The patch of target covered by this binder ran along a helix, through a short loop and onto a beta strand, and was rich in polar and acidic side chains. The target was YbeD, a proposed lipoate regulatory protein from a Candidatus Manganitrophaceae bacterium, and the binder was a 122-residue nanobody. All structures and outcomes here were computed, not measured, so real binding may differ.

Target sequence: MNLDDTDQRVLFTYPCEWTYKVIGYQESAIRQAISELVTEKSFEVSFSNKSSTKKYVSLSLDLVLENEEEREAIYMALKQHPAIKMVL

Starting nanobody: QVQLQESGGGLVQPGGSLRLSCSASGSTDGIYTMGWYRQALGKQRELVANINSDGYTTYIDSVKGRFTISRDNAKNMVYLQMNSLKPEDTAVYFCNALAPSPDNPYRYEPYWGQGTQVTVSS

The two are predicted to dock like this:
Amino acid sequence: MNLDDTDQRVLFTYPCEWTYKVIGYQESAIRQAISELVTEKSFEVSFSNKSSTKKYVSLSLDLVLENEEEREAIYMALKQHPAIKMVL
Amino acid sequence: QVQLQESGGGLVQPGGSLRLSCSASGSTDGIYTMGWYRQALGKQRELVANINSDGYTTYIDSVKGRFTISRDNAKNMVYLQMNSLKPEDTAVYFCNALAPSPDNPYRYEPYWGQGTQVTVSS
């Protein structure tokens, strides 16, 4: 499927279950950051893995998103938090 | 499942102090975090301070050194000591708790109090 920048086809149907992969140095600090940022809905956080160098840990944040605006807002909030180094 | 009740808000002059309290009742077993958020007129609700069950605390920059969050796990209480209050601290302050869902202990549910007004005016 060839997707372009102006494609009006919706790739995601909301509400939908979504998983963010949230990466940083300290699992407890990442969990605390998520608890501070995701305050309006239930969510689940689980350990995913450590990096091959064991410098980073990865957690999965699972929740139901209502729309694309919410998805982007949570992504940006996570990405900007000092405890979080990468969000996938 | 979890009911939160704030107290301790009021009117105070700049430079003054207030201590907010929040009690949790109901299904309080397993509460992971408790925290304080505030909402000024016309603004979105923002984090002020948060504390987890291990005592790890976080604060927004604008309150660091002035506000102190503390928690009494035995009483299911969280406190916010607010010193050196400024007019920009005027807001409704909400207590928040994060607790496991009864149906899935790996899923967390947020709970909110009704809020308490803090007004700092000269």
């Amino acid at each position: 499927m060839n997707l372009d920048d102006t494609d009006q086809r919706v790739l995601f149907t909301y509400p939908c279950e979504w998983t963010y992969k949230v990466i940083g140095y300290q699992e407890s600090a990442i969990r605390q950051a998520i608890s501070e940022l995701v305050t309006e809905k239930s969510f689940e956080v689980s350990f995913s893995n450590k990096s091959s160098t064991k410098k980073y840990v990865s957690l999965s944040l699972d929740l139901v998103l209502e729309n694309e605006e919410e998805r982007e807002a949570i992504y940006m909030a996570l990405k900007q938090h000092p405890a979080i180094k990468m969000v996938l | 499942q979890v009911q939160l009740q704030e107290s301790g808000g009021g009117l105070v002059q700049p430079g003054g102090s207030l201590r907010l309290s929040c009690s949790a009742s109901g299904s309080t077993d397993g509460i992971y975090t408790m925290g304080w958020y505030r909402q000024a007129l016309g603004k979105q609700r923002e984090l002020v301070a948060n504390i987890n069950s291990d005592g790890y605390t976080t604060y927004i920059d604008s309150v660091k050194g002035r506000f102190t969050i503390s928690r009494d796990n035995a009483k299911n209480m969280v406190y916010l000591q607010m010193n050196s209050l400024k007019p920009e601290d005027t807001a409704v302050y909400f207590c928040n708790a994060l607790a496991p869902s009864p149906d899935n202990p790996y899923r967390y549910e947020p709970y909110w109090g009704q809020g308490t007004q803090v007004t700092v005016s000269s």

Numbering runs sequentially along each chain, without an antibody scheme. Every edit was made to the nanobody's parent sequence, meaning the best design up to that step.

The first step changed Arg107 to Tyr in CDR3, where the arginine lay against the target's Ser42. The edit left a far weaker predicted binder, with no reliable placement on the target. A neutral ring may have been a poor substitute for a flexible positive charge near this acidic surface.

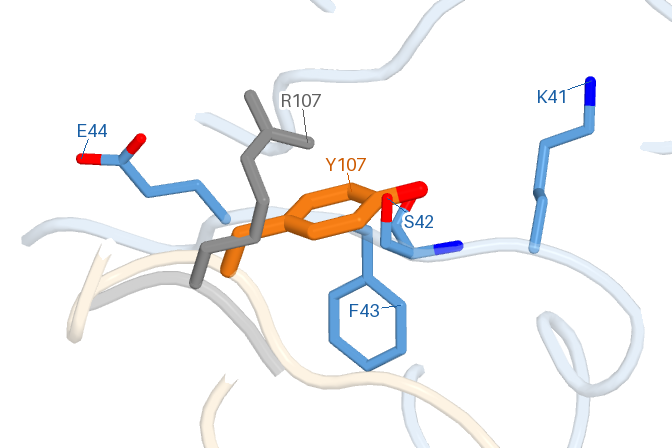
Arg107 to Tyr, laid onto the parent's pose near target Lys41 to Glu44, with the old side chain gray, the new one orange and target residues blue. Each close-up shows one of several predicted models, with close polar atoms joined by dashes; the discussion ignores those that don't recur across predictions.

Next came Asn50 to His in CDR2. The asparagine hydrogen-bonded to Ser35 and touched Glu36 on the target helix. This edit weakened the modelled interaction and left the pose uncertain, perhaps because the ring needed too much room.

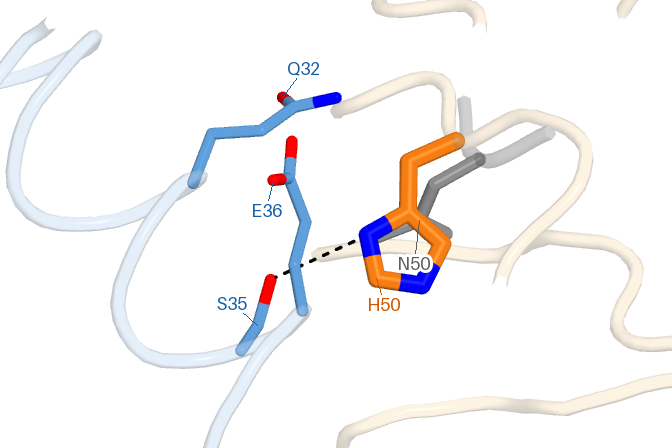
Asn50 to His beside target Gln32, Ser35 and Glu36.

Tyr108 to Ile and Pro110 to Ser were tried together. The tyrosine rested on the target's Phe43 and bonded to it backbone to backbone, while the proline met target Thr39 and Lys41. The predicted interaction was badly undermined. No dependable pose emerged, and neither edit could be blamed alone.

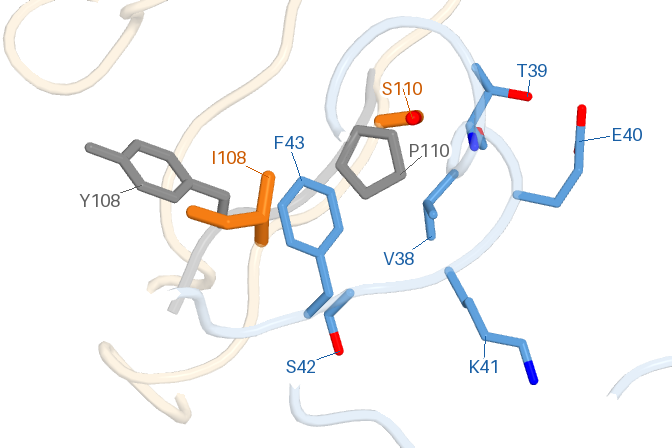
Tyr108 to Ile and Pro110 to Ser, laid onto the parent's pose near target Val38 to Phe43.

Asn50 to Tyr returned to the residue facing target Ser35 and Glu36. Engineered into the parent sequence, it greatly loosened predicted binding, again without a settled pose. Tyrosine fared worse than the smaller histidine, suggesting limited space.

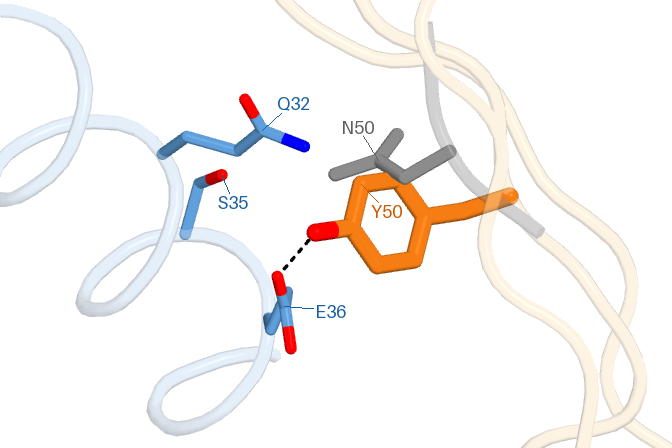
Asn50 to Tyr beside target Gln32, Ser35 and Glu36.

Glu109 to Asp shortened a CDR3 side chain that touched the target's Ser42. It left a stronger predicted binder and was carried forward. The aspartate hydrogen-bonded to Ser42, probably because its shorter reach placed the same charge better.

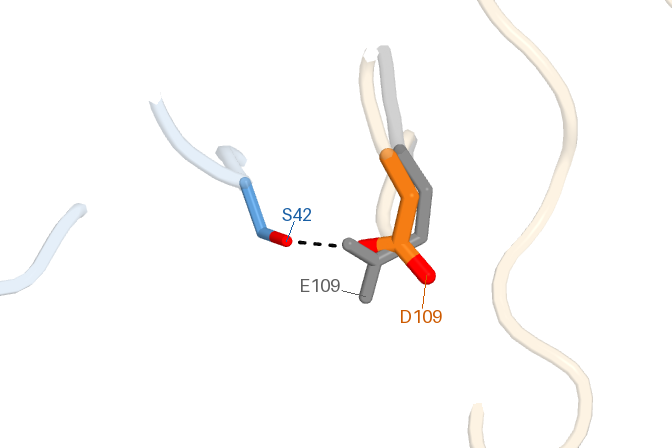
Glu109 to Asp beside target Ser42.

The following step paired Thr58 to Lys with Arg107 to Val. The threonine, in CDR2, touched target Gln32 and hydrogen-bonded to Glu36, and the arginine lay against target Ser42. The pair sharply weakened the computed interaction. With no trustworthy pose, contacts could not show which edit mattered.

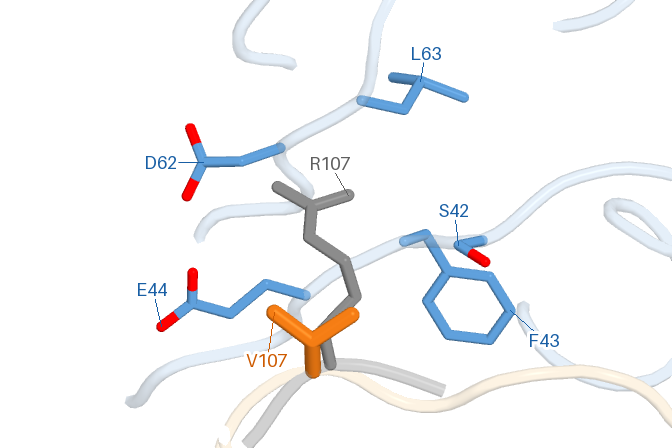
Arg107 to Val near target Ser42, Phe43, Glu44, Asp62 and Leu63.

Asn50 to Ser was then combined with Leu98 to Ile. The asparagine met target Ser35 and Glu36, and the CDR3 leucine sat against target Ser35 and Phe43. The predicted interaction was reinforced, and both edits joined the parent sequence.

Ile98 kept the leucine's partners, while Ser50 hydrogen-bonded to target Gln32 and Glu36. The binder's Asn52 and Tyr56 also engaged Gln32, and its Asn104 bonded to target Glu44, though Thr58 and Tyr106 gave up contacts. A smaller residue may have let CDR2 settle against the helix, but this step could not divide the credit.

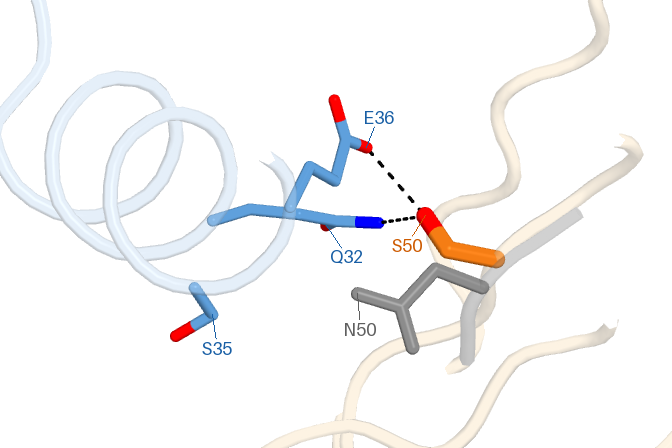
Asn50 to Ser beside target Gln32, Ser35 and Glu36.

Ile98 to Tyr enlarged the residue against target Ser35 and Phe43. It loosened predicted binding by a wide margin. The tyrosine added hydrogen bonds to the target backbone at Val38 and Lys41, but the binder's Pro110 lost touch with target Thr39 and Glu40, and Trp112 lost its bond to Thr39. The ring seemingly gained its contacts by displacing its neighbors.

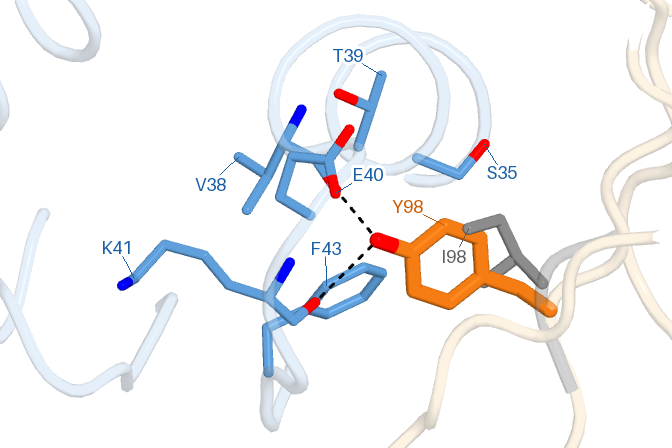
Ile98 to Tyr among target Ser35, Val38 to Lys41 and Phe43.

Thr57 to Pro altered a CDR2 residue with no steady target contact. It left a stronger predicted binder and was kept. The proline made no steady contact either, and neighboring Thr58 retained its hydrogen bond to target Glu36 while no longer nestling against it. Contacts did not explain the gain, though proline may have stiffened the loop.

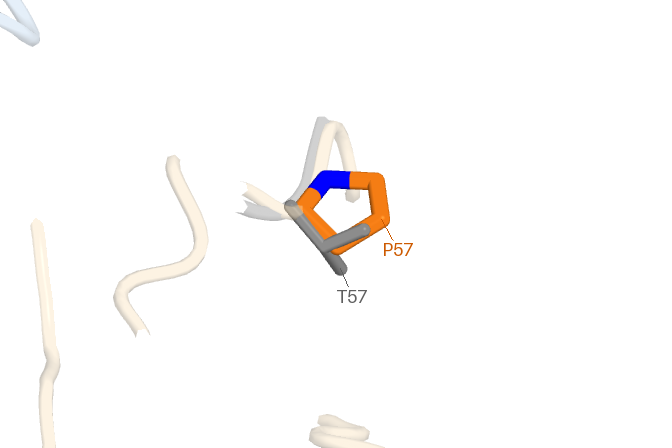
Thr57 to Pro, with no target residue close enough to draw.

Ser50 to Asn restored the starting residue where serine bonded to target Gln32 and Glu36. This greatly weakened the modelled interaction. Asparagine touched Glu36 but made neither bond, and the binder's Ile98 lost contact with target Ser35. In this background, the serine itself evidently mattered.

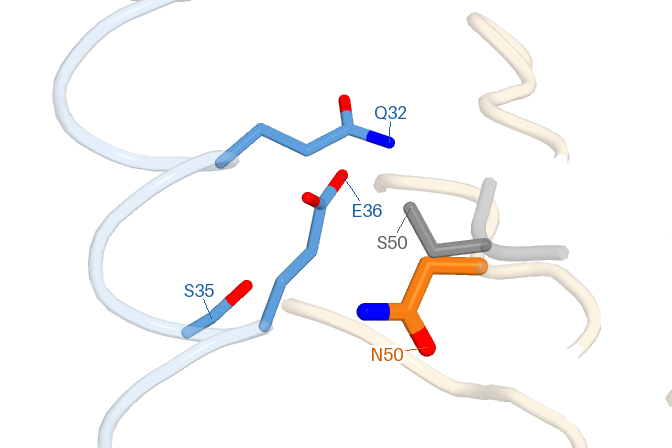
Ser50 to Asn beside target Gln32, Ser35 and Glu36.

Thr58 to Glu came with Arg107 to Lys. The threonine bonded to target Glu36, and the arginine, besides touching target Ser42, now formed a salt bridge with Glu44. The predicted interaction was severely undermined. Glu58 only grazed the helix, Lys107 kept Ser42 but lost the bridge, and Ile98 again parted from target Ser35. Repulsion from Glu36, the missing bridge or both could have been responsible.

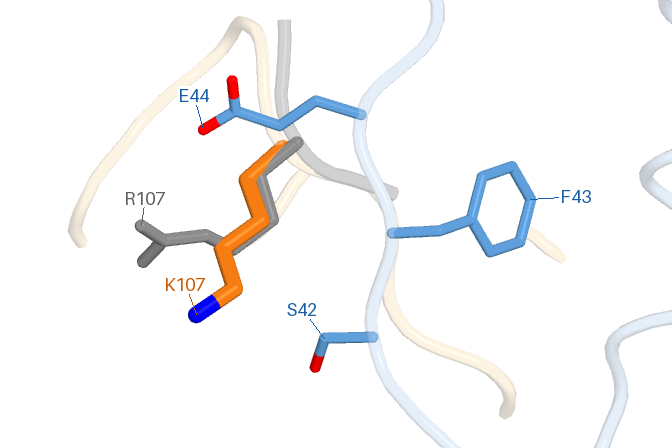
Arg107 to Lys beside target Ser42, Phe43 and Glu44.

Asn52 to Ala trimmed a CDR2 side chain that touched and hydrogen-bonded to the target's Gln32. Predicted binding became far looser. Alanine scarcely reached the glutamine and had no polar tip, so the lost amide pairing was the likely cause.

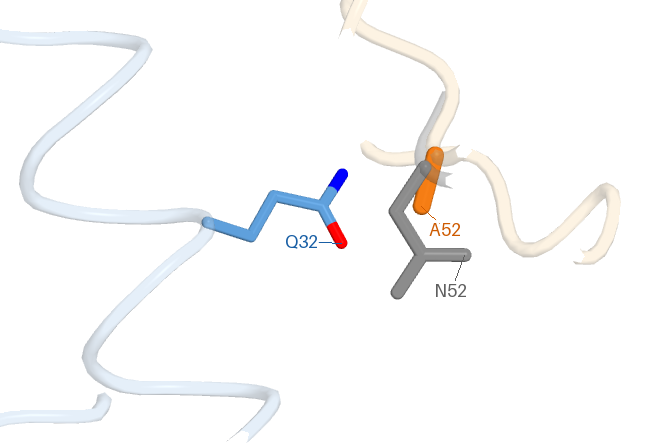
Asn52 to Ala beside target Gln32.

In CDR1, Thr33 to Ile replaced a residue resting against target Ser35. It left a weaker predicted binder, even though isoleucine touched target Gln32 as well. A larger, greasy side chain may have suited these polar partners poorly.

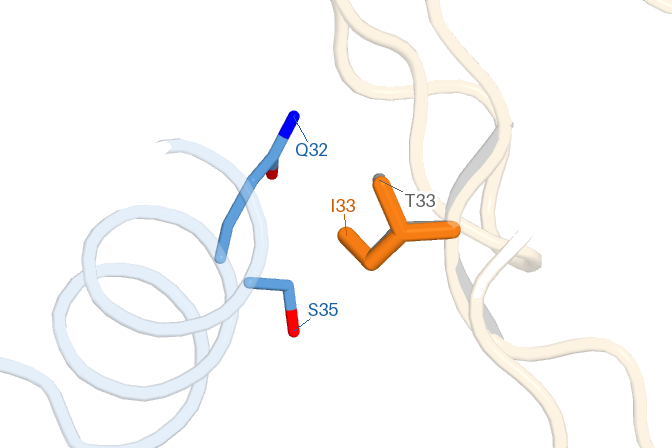
Thr33 to Ile beside target Gln32 and Ser35.

Tyr106 to Glu changed a CDR3 residue that only brushed the target strand from Phe43 to Val45. The edit weakened the computed interaction. The new negative charge sat close to the target's Glu44, making repulsion a plausible cause, and the binder's Arg107 lost contact with target Ser42.

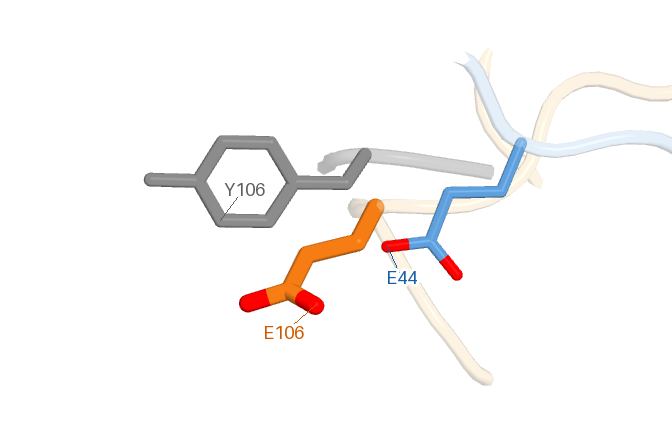
Tyr106 to Glu beside target Glu44.

Tyr108 to Val removed the ring from the residue that leaned on, and paired backbones with, target Phe43. The predicted interaction was undermined. Valine kept both contacts, and CDR1 gained some with the helix. However, the binder's Tyr37 and Leu47 let go of target Glu36, and Ser50 lost its bond to target Gln32. The ring may have helped set the angle of the whole nanobody.

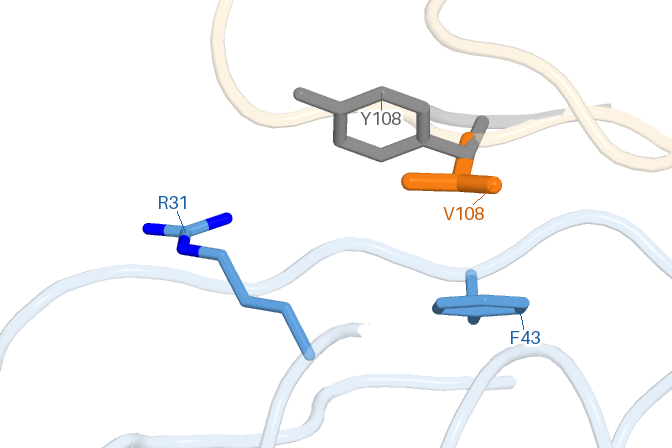
Tyr108 to Val near target Arg31 and Phe43.

Pro100 to Ile changed a CDR3 residue without steady target contact. It tightened predicted binding and was carried forward. Isoleucine made no steady contact itself, but the binder's Tyr106 now paired backbones with target Val45 and touched Ser46, and its Tyr32 reached target Ser35. Arg107 lost contact with target Ser42, and Pro110 with Glu40. Removing the proline may have freed the loop to follow the strand further.

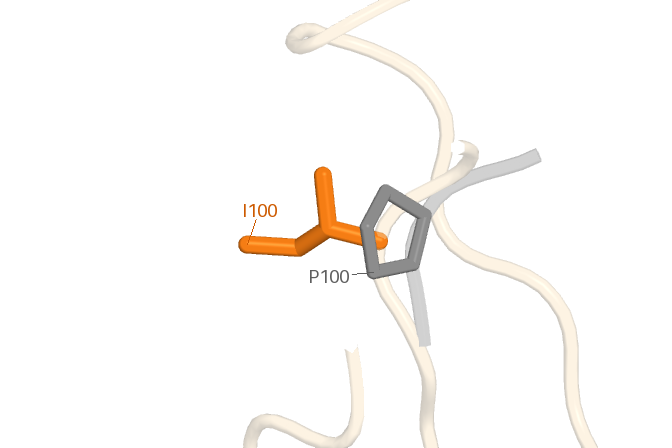
Pro100 to Ile, with no target residue close enough to draw.

That design was the best overall, carrying Asn50 to Ser, Thr57 to Pro, Leu98 to Ile, Pro100 to Ile and Glu109 to Asp. It was predicted to bind far better than the start, with a confidently modelled interface.

Final nanobody: QVQLQESGGGLVQPGGSLRLSCSASGSTDGIYTMGWYRQALGKQRELVASINSDGYPTYIDSVKGRFTISRDNAKNMVYLQMNSLKPEDTAVYFCNAIAISPDNPYRYDPYWGQGTQVTVSS

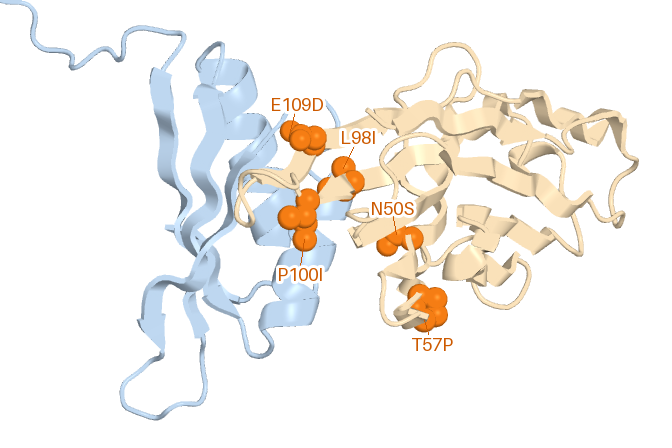
The final complex, with the target pale blue, the binder pale orange and side chains that differ from the start shown as orange spheres.

Against this target's helix, the predictions favored compact polar side chains: the binder's Ser50, Asn52 and Thr58 bonding to target Gln32 and Glu36, with Thr33 beside Ser35. The target loop was held by framework residues that were never varied, with Tyr37 and Trp112 at Thr39 and Arg45 bridging to Glu40.

Along the target strand, they favored backbone pairing through the binder's Tyr106 and Tyr108, a ring at 108 and a medium aliphatic residue at 98 against Phe43, and a short acid at 109 for Ser42. Away from the contacts, proline was preferred at 57 and isoleucine at 100.

They disfavored rings at binder positions 50 and 98, loss of the amide at 52, and an acid near the target's Glu44. Every variant lacking Arg107 also did much worse in the predictions, although that arginine had no steady target contact in the final model.